Mutating a nanobody against an endospore appendage protein

The target was the endospore appendages core domain-containing protein from Bacillaceae.

Target sequence: MSNEYEKYCPDLTTPPGCPDIFPRPPKPPRPPKKLKRPISDEICGNISQSCNGEPVEYWRSISIENLPSGTVSVVNKSDCTMIVNADLDGDGIADINLFIITENGQTKSATLDSISNLEIICEGDGAEKCTGTYCISLHYERFC

Starting nanobody, numbered sequentially rather than by an antibody scheme: EVQLVESGGGLVQAGGSLRLSCVASGIITDDQQLAWYRQPPGNERDWVATIVGDFISYADSVKGRFTVSRDNAKNTLYLQMNSLEPEDTATYYCWDRNRKIWGQGTLVTVSS

All structures and effects on binding described here came from a computer model that scored the interface, and none was measured.

The first mutant had glutamine in place of Arg97 and aspartate in place of Lys100, both in the nanobody's CDR3 loop. Computed binding went down. The mutations stripped positive charge from the loop, but neither the start nor the mutant could be placed reliably on the target, so contacts could not explain the drop. The starting sequence remained the current lead.

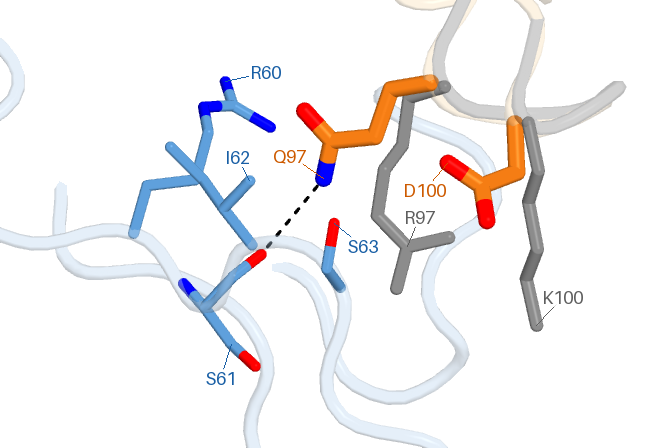
Glutamine at 97 and aspartate at 100 near target Arg60, Ser61, Ile62 and Ser63, with the old binder laid onto the new pose (old side chains gray, new ones orange, target residues blue). These views use one predicted model apiece and draw its polar contacts as dashes; a bond that most other predictions lack is treated as absent in the text.

With asparagine in place of Ser57, in CDR2, predicted affinity rose sharply. The model now settled on a pose, in which Asn57 hydrogen-bonded to Glu123 on a strand of the target. Asparagine reaches farther than serine, and its amide can donate a hydrogen bond to a carboxylate, which probably helped anchor the loop. This mutant became the current lead.

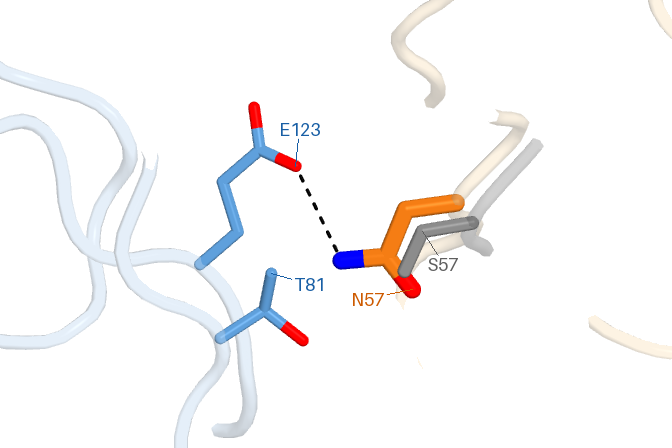
Asparagine in place of Ser57, with target Thr81 and Glu123.

Isoleucine in place of Thr50, also in CDR2, was far inferior by the score. Thr50 had both hydrogen-bonded to the target's Glu123 and packed against it, whereas the mutant had no dependable pose. Isoleucine keeps threonine's branched shape but is larger and lacks the hydroxyl, suggesting that the site needed a small polar side chain.

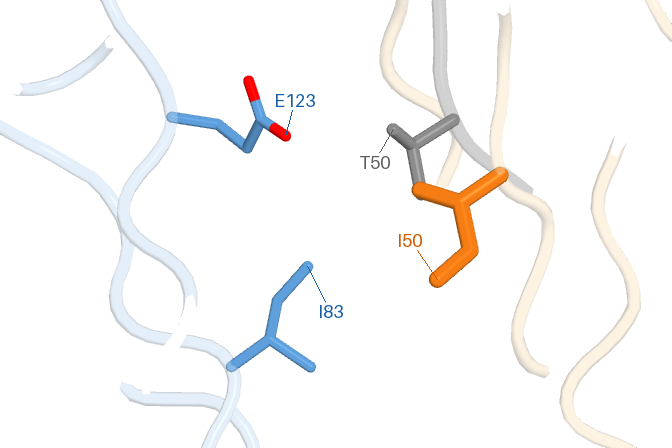
Isoleucine in place of Thr50, with target Ile83 and Glu123.

Glutamine in place of Phe55, in the same loop, sent computed binding down steeply. The phenyl ring had rested on the target's Thr81, Ile100 and Thr102, and without it the binding position became uncertain. A flexible, polar amide was presumably a poor cover for the nonpolar parts of those side chains.

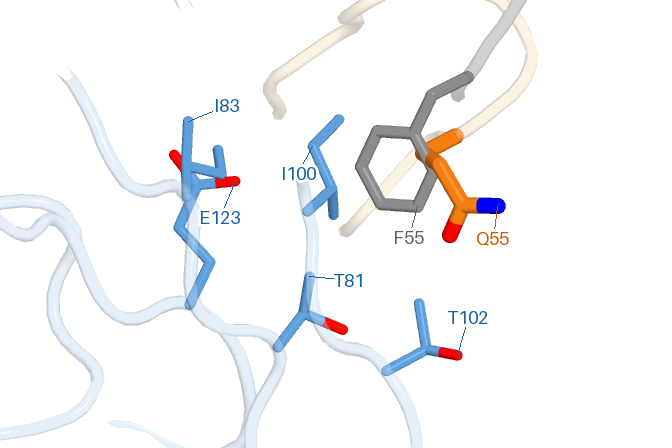
Glutamine in place of Phe55, with target Thr81, Ile83, Ile100, Thr102 and Glu123.

Putting arginine in place of the nanobody's Lys100 left predicted affinity essentially unchanged. The lysine had made no consistent contact with the target, while the arginine formed a salt bridge with the target's Glu119. An added contact need not bring a net gain, perhaps because exposed charges give up water in order to pair. The current lead kept its lysine.

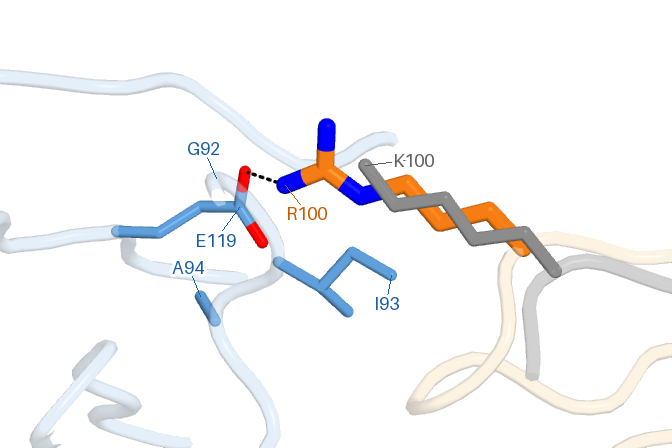
Arginine in place of Lys100, with target Gly92, Ile93, Ala94 and Glu119.

The next mutant combined tyrosine in place of Phe55 with glutamine in place of Asn57, and its predicted affinity fell a long way. Tyr55 covered the same target residues as phenylalanine had, and the nanobody's framework residue Trp47 gained packing against target Gly124. Gln57, however, only grazed target Thr81, and the hydrogen bond from this position to Glu123 was gone. The longer amide may have overshot its partner, though the tyrosine's added hydroxyl could also have been costly.

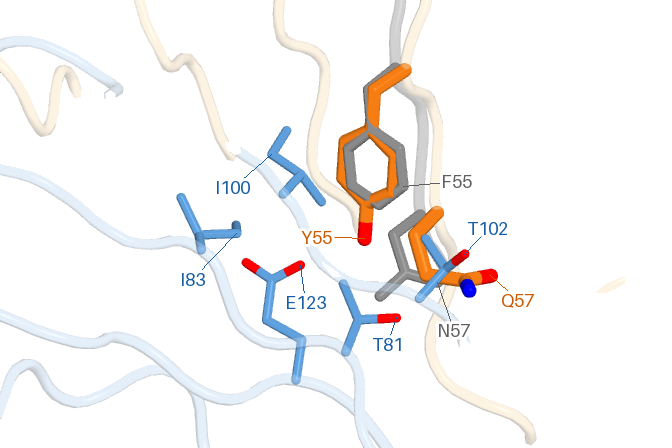
Tyrosine at 55 and glutamine at 57, with target Thr81, Ile83, Ile100, Thr102 and Glu123.

Alanine in place of Val52, in CDR2, together with aspartate in place of Asn57 proved far inferior by the score. Val52 had packed against the target's Asn97 and Asn57 had bonded to its Glu123, but the mutant could not be docked with confidence. Alanine offers less packing surface, and aspartate exchanges a hydrogen-bond donor for a negative charge that should repel glutamate. Either could have been responsible.

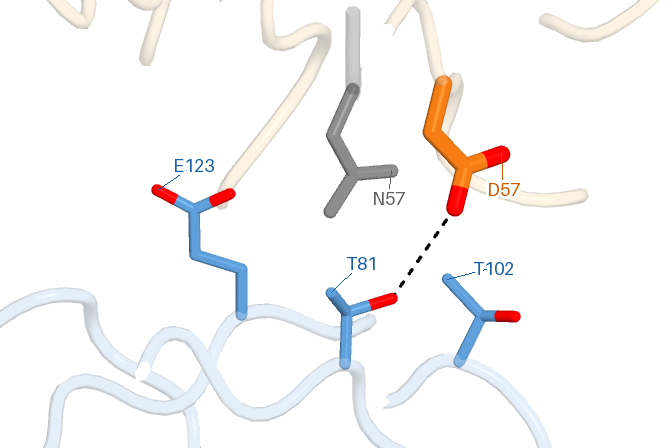
Aspartate in place of Asn57, with target Thr81, Thr102 and Glu123.

Computed binding went far down with valine in place of Gln33, in CDR1, and lysine in place of Thr50. Gln33 had hydrogen-bonded to the target's Asn85, which a valine side chain cannot do, and the mutant had no trustworthy pose. Lysine might seem a natural partner for target Glu123, but it may have been too long for threonine's space. The two effects could not be separated.

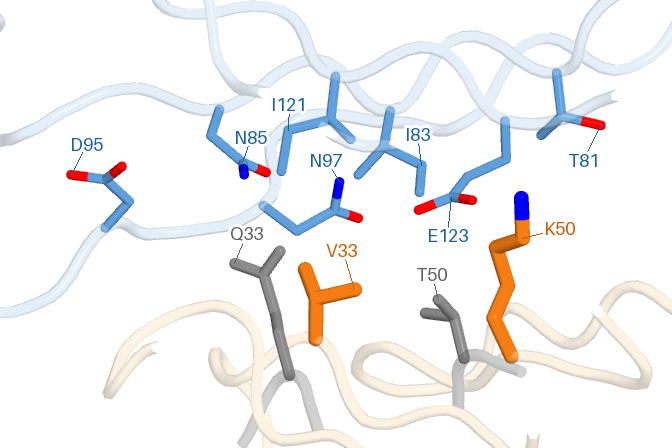
Lysine at 50 and valine at 33, with target Thr81, Ile83, Asn85, Asp95, Asn97, Ile121 and Glu123.

With histidine in place of Arg97, computed binding went up. The arginine had only packed against the target's Ile121. Histidine kept that contact, added packing on Pro55 in a target loop, and hydrogen-bonded to target Glu119. A shorter side chain apparently positioned its donor better for that glutamate. The mutant took over as the current lead, carrying Asn57 and His97.

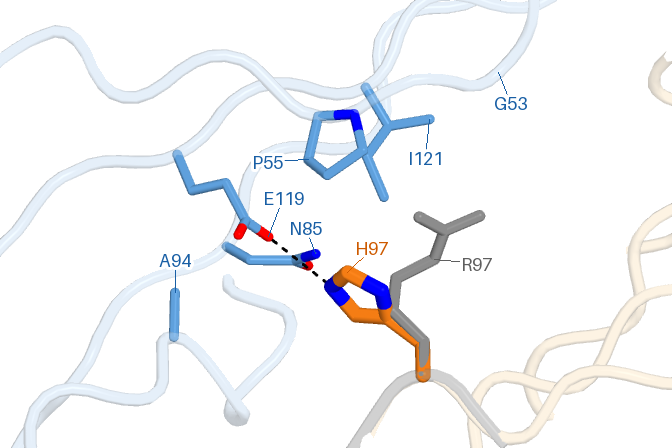
Histidine in place of Arg97, with target Gly53, Pro55, Asn85, Ala94, Glu119 and Ile121.

Isoleucine in place of Val52 was then paired with asparagine in place of His97, and predicted affinity rose. Ile52 packed against the target's Ile83, a nonpolar partner, where valine had touched the target's Asn97. The nanobody's new Asn97 kept the hydrogen bond to Glu119 but gave up the packing on Pro55 and Ile121. Elsewhere, framework Tyr37 came to rest on target Gly53, and Phe55 lost touch with target Thr102. Better hydrophobic packing was a plausible cause, but neither mutation was tested alone. Both were carried into the current lead.

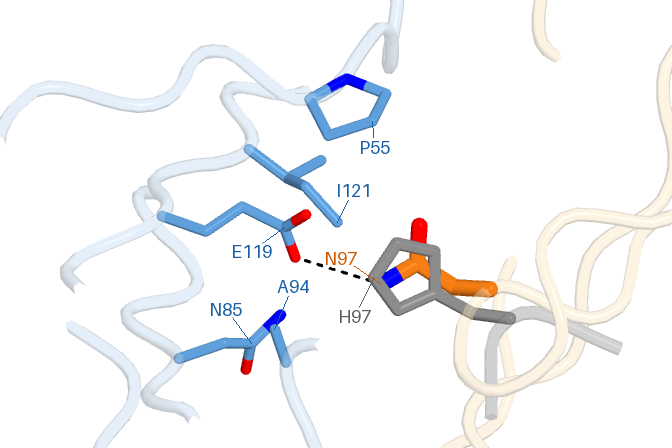
Asparagine in place of His97, with target Pro55, Asn85, Ala94, Glu119 and Ile121.

A mutant with lysine in place of Gln33 and alanine in place of Asn97 was much inferior by the score. The original amides had hydrogen-bonded to target Asn85 and Glu119, respectively, and without them the model found no reliable pose. Alanine has no side-chain donor, and lysine differs from glutamine in reach and charge, so both mutations may have contributed.

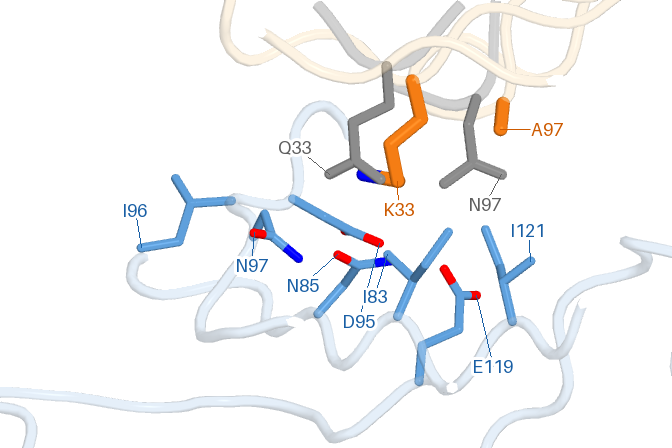
Lysine at 33 and alanine at 97, with target Ile83, Asn85, Asp95, Ile96, Asn97, Glu119 and Ile121.

Predicted affinity fell heavily with asparagine in place of Thr50. The threonine had still been bonding to and packing against target Glu123, and the mutant's placement was uncertain. Since asparagine can also donate hydrogen bonds, polarity alone seemed insufficient. Taken with the isoleucine and lysine mutants, this pointed to threonine's particular combination of compact shape and hydroxyl.

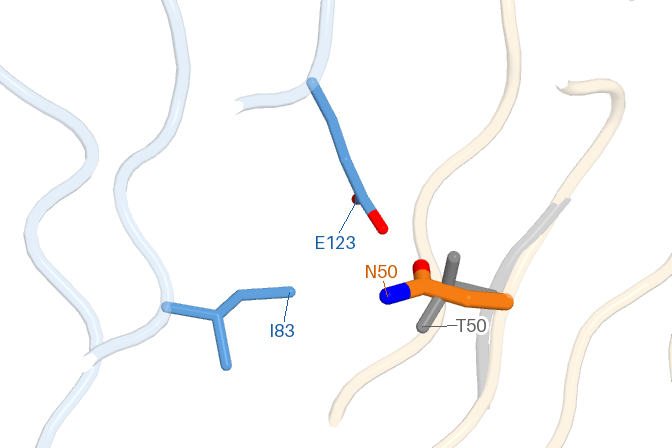
Asparagine in place of Thr50, with target Ile83 and Glu123 and the variant laid onto the earlier design's pose.

Glycine in place of Phe55, along with glutamate in place of Asn97, drove computed binding far down. Phe55 had been packing on the target's Ile100 and the nanobody's Asn97 bonding to Glu119, and no well-defined pose survived. Glycine leaves nothing to cover the isoleucine, while glutamate would bring like charges together, so both mutations were suspect.

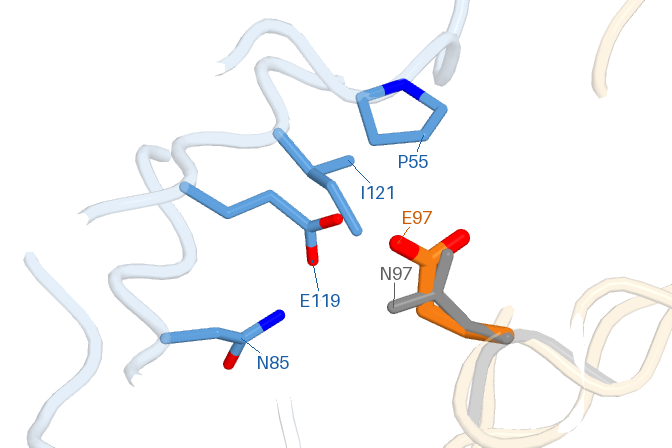
Glutamate in place of Asn97, with target Pro55, Asn85, Glu119 and Ile121 and the variant laid onto the earlier design's pose.

When the nanobody had glutamine in place of Lys100, predicted affinity fell markedly. Although this lysine had lacked a steady partner earlier, in the current lead it formed a salt bridge with target Glu119. Neutral glutamine cannot form one, and the mutant could not be placed with confidence. Positive charge appeared to matter here, consistent with arginine having been tolerated.

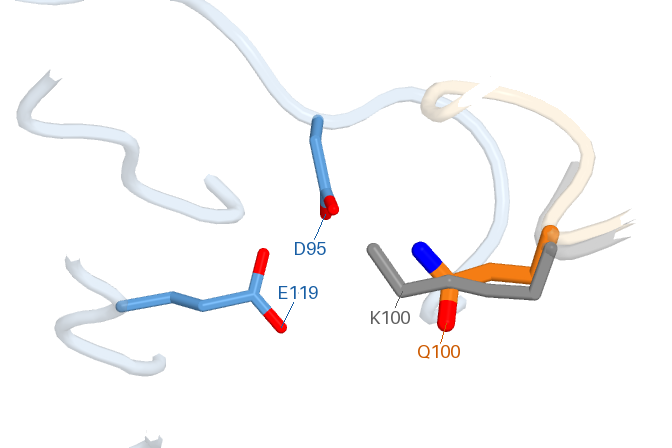
Glutamine in place of Lys100, with target Asp95 and Glu119.

Asparagine in place of Phe55 was far inferior by the score. The ring that had lain against target Ile100 was gone, and the pose became doubtful. As with glutamine, a polar amide probably could not stand in for a broad nonpolar face.

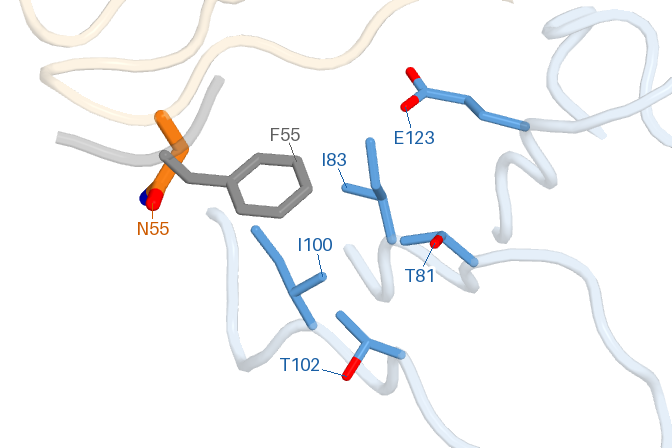
Asparagine in place of Phe55, with target Thr81, Ile83, Ile100, Thr102 and Glu123.

The best design overall therefore had isoleucine in place of Val52, asparagine in place of Ser57 and asparagine in place of Arg97. Its predicted binding was far superior to that of the start, and its interface was modelled with confidence.

Final nanobody sequence: EVQLVESGGGLVQAGGSLRLSCVASGIITDDQQLAWYRQPPGNERDWVATIIGDFINYADSVKGRFTVSRDNAKNTLYLQMNSLEPEDTATYYCWDNNRKIWGQGTLVTVSS

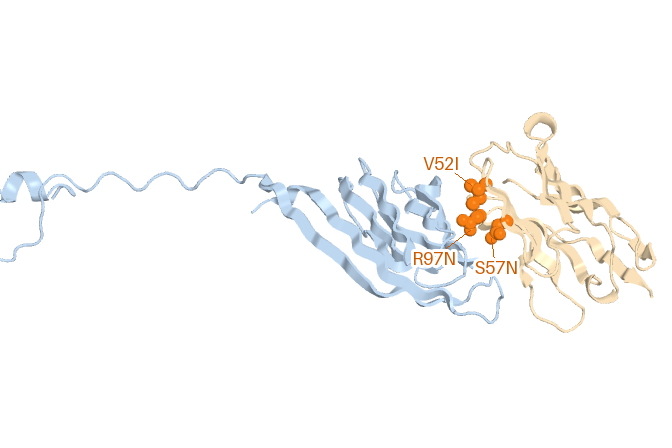
The whole final complex, with the target pale blue, the binder pale orange and the side chains that differ from the start as orange spheres.

The predictions favored a binder that offered well-placed partners to two glutamates on the target's strands. Glu123 took hydrogen bonds from the nanobody's Trp47, Thr50 and Asn57, with Trp47 and Thr50 also packing against it. Glu119 was best served by a short donor at binder position 97, such as asparagine or histidine, and a positive charge at position 100. Nonpolar side chains suited the target's isoleucines, with Ile52 on Ile83 and Phe55 on Ile100. The nanobody's Gln33 bonded to target Asn85, while Tyr37 and Asn98 bonded to the backbone of target Gly53 and Asp95, respectively, although positions 37, 47 and 98 were never varied.

The predictions argued against replacing Thr50, putting a polar amide at 55 or removing the charge at 100. Less directly, since these came only in double mutants, they disfavored acidic residues at 57, 97 or 100, a longer amide at 57, small side chains at 52, 55 or 97, and the loss of Gln33.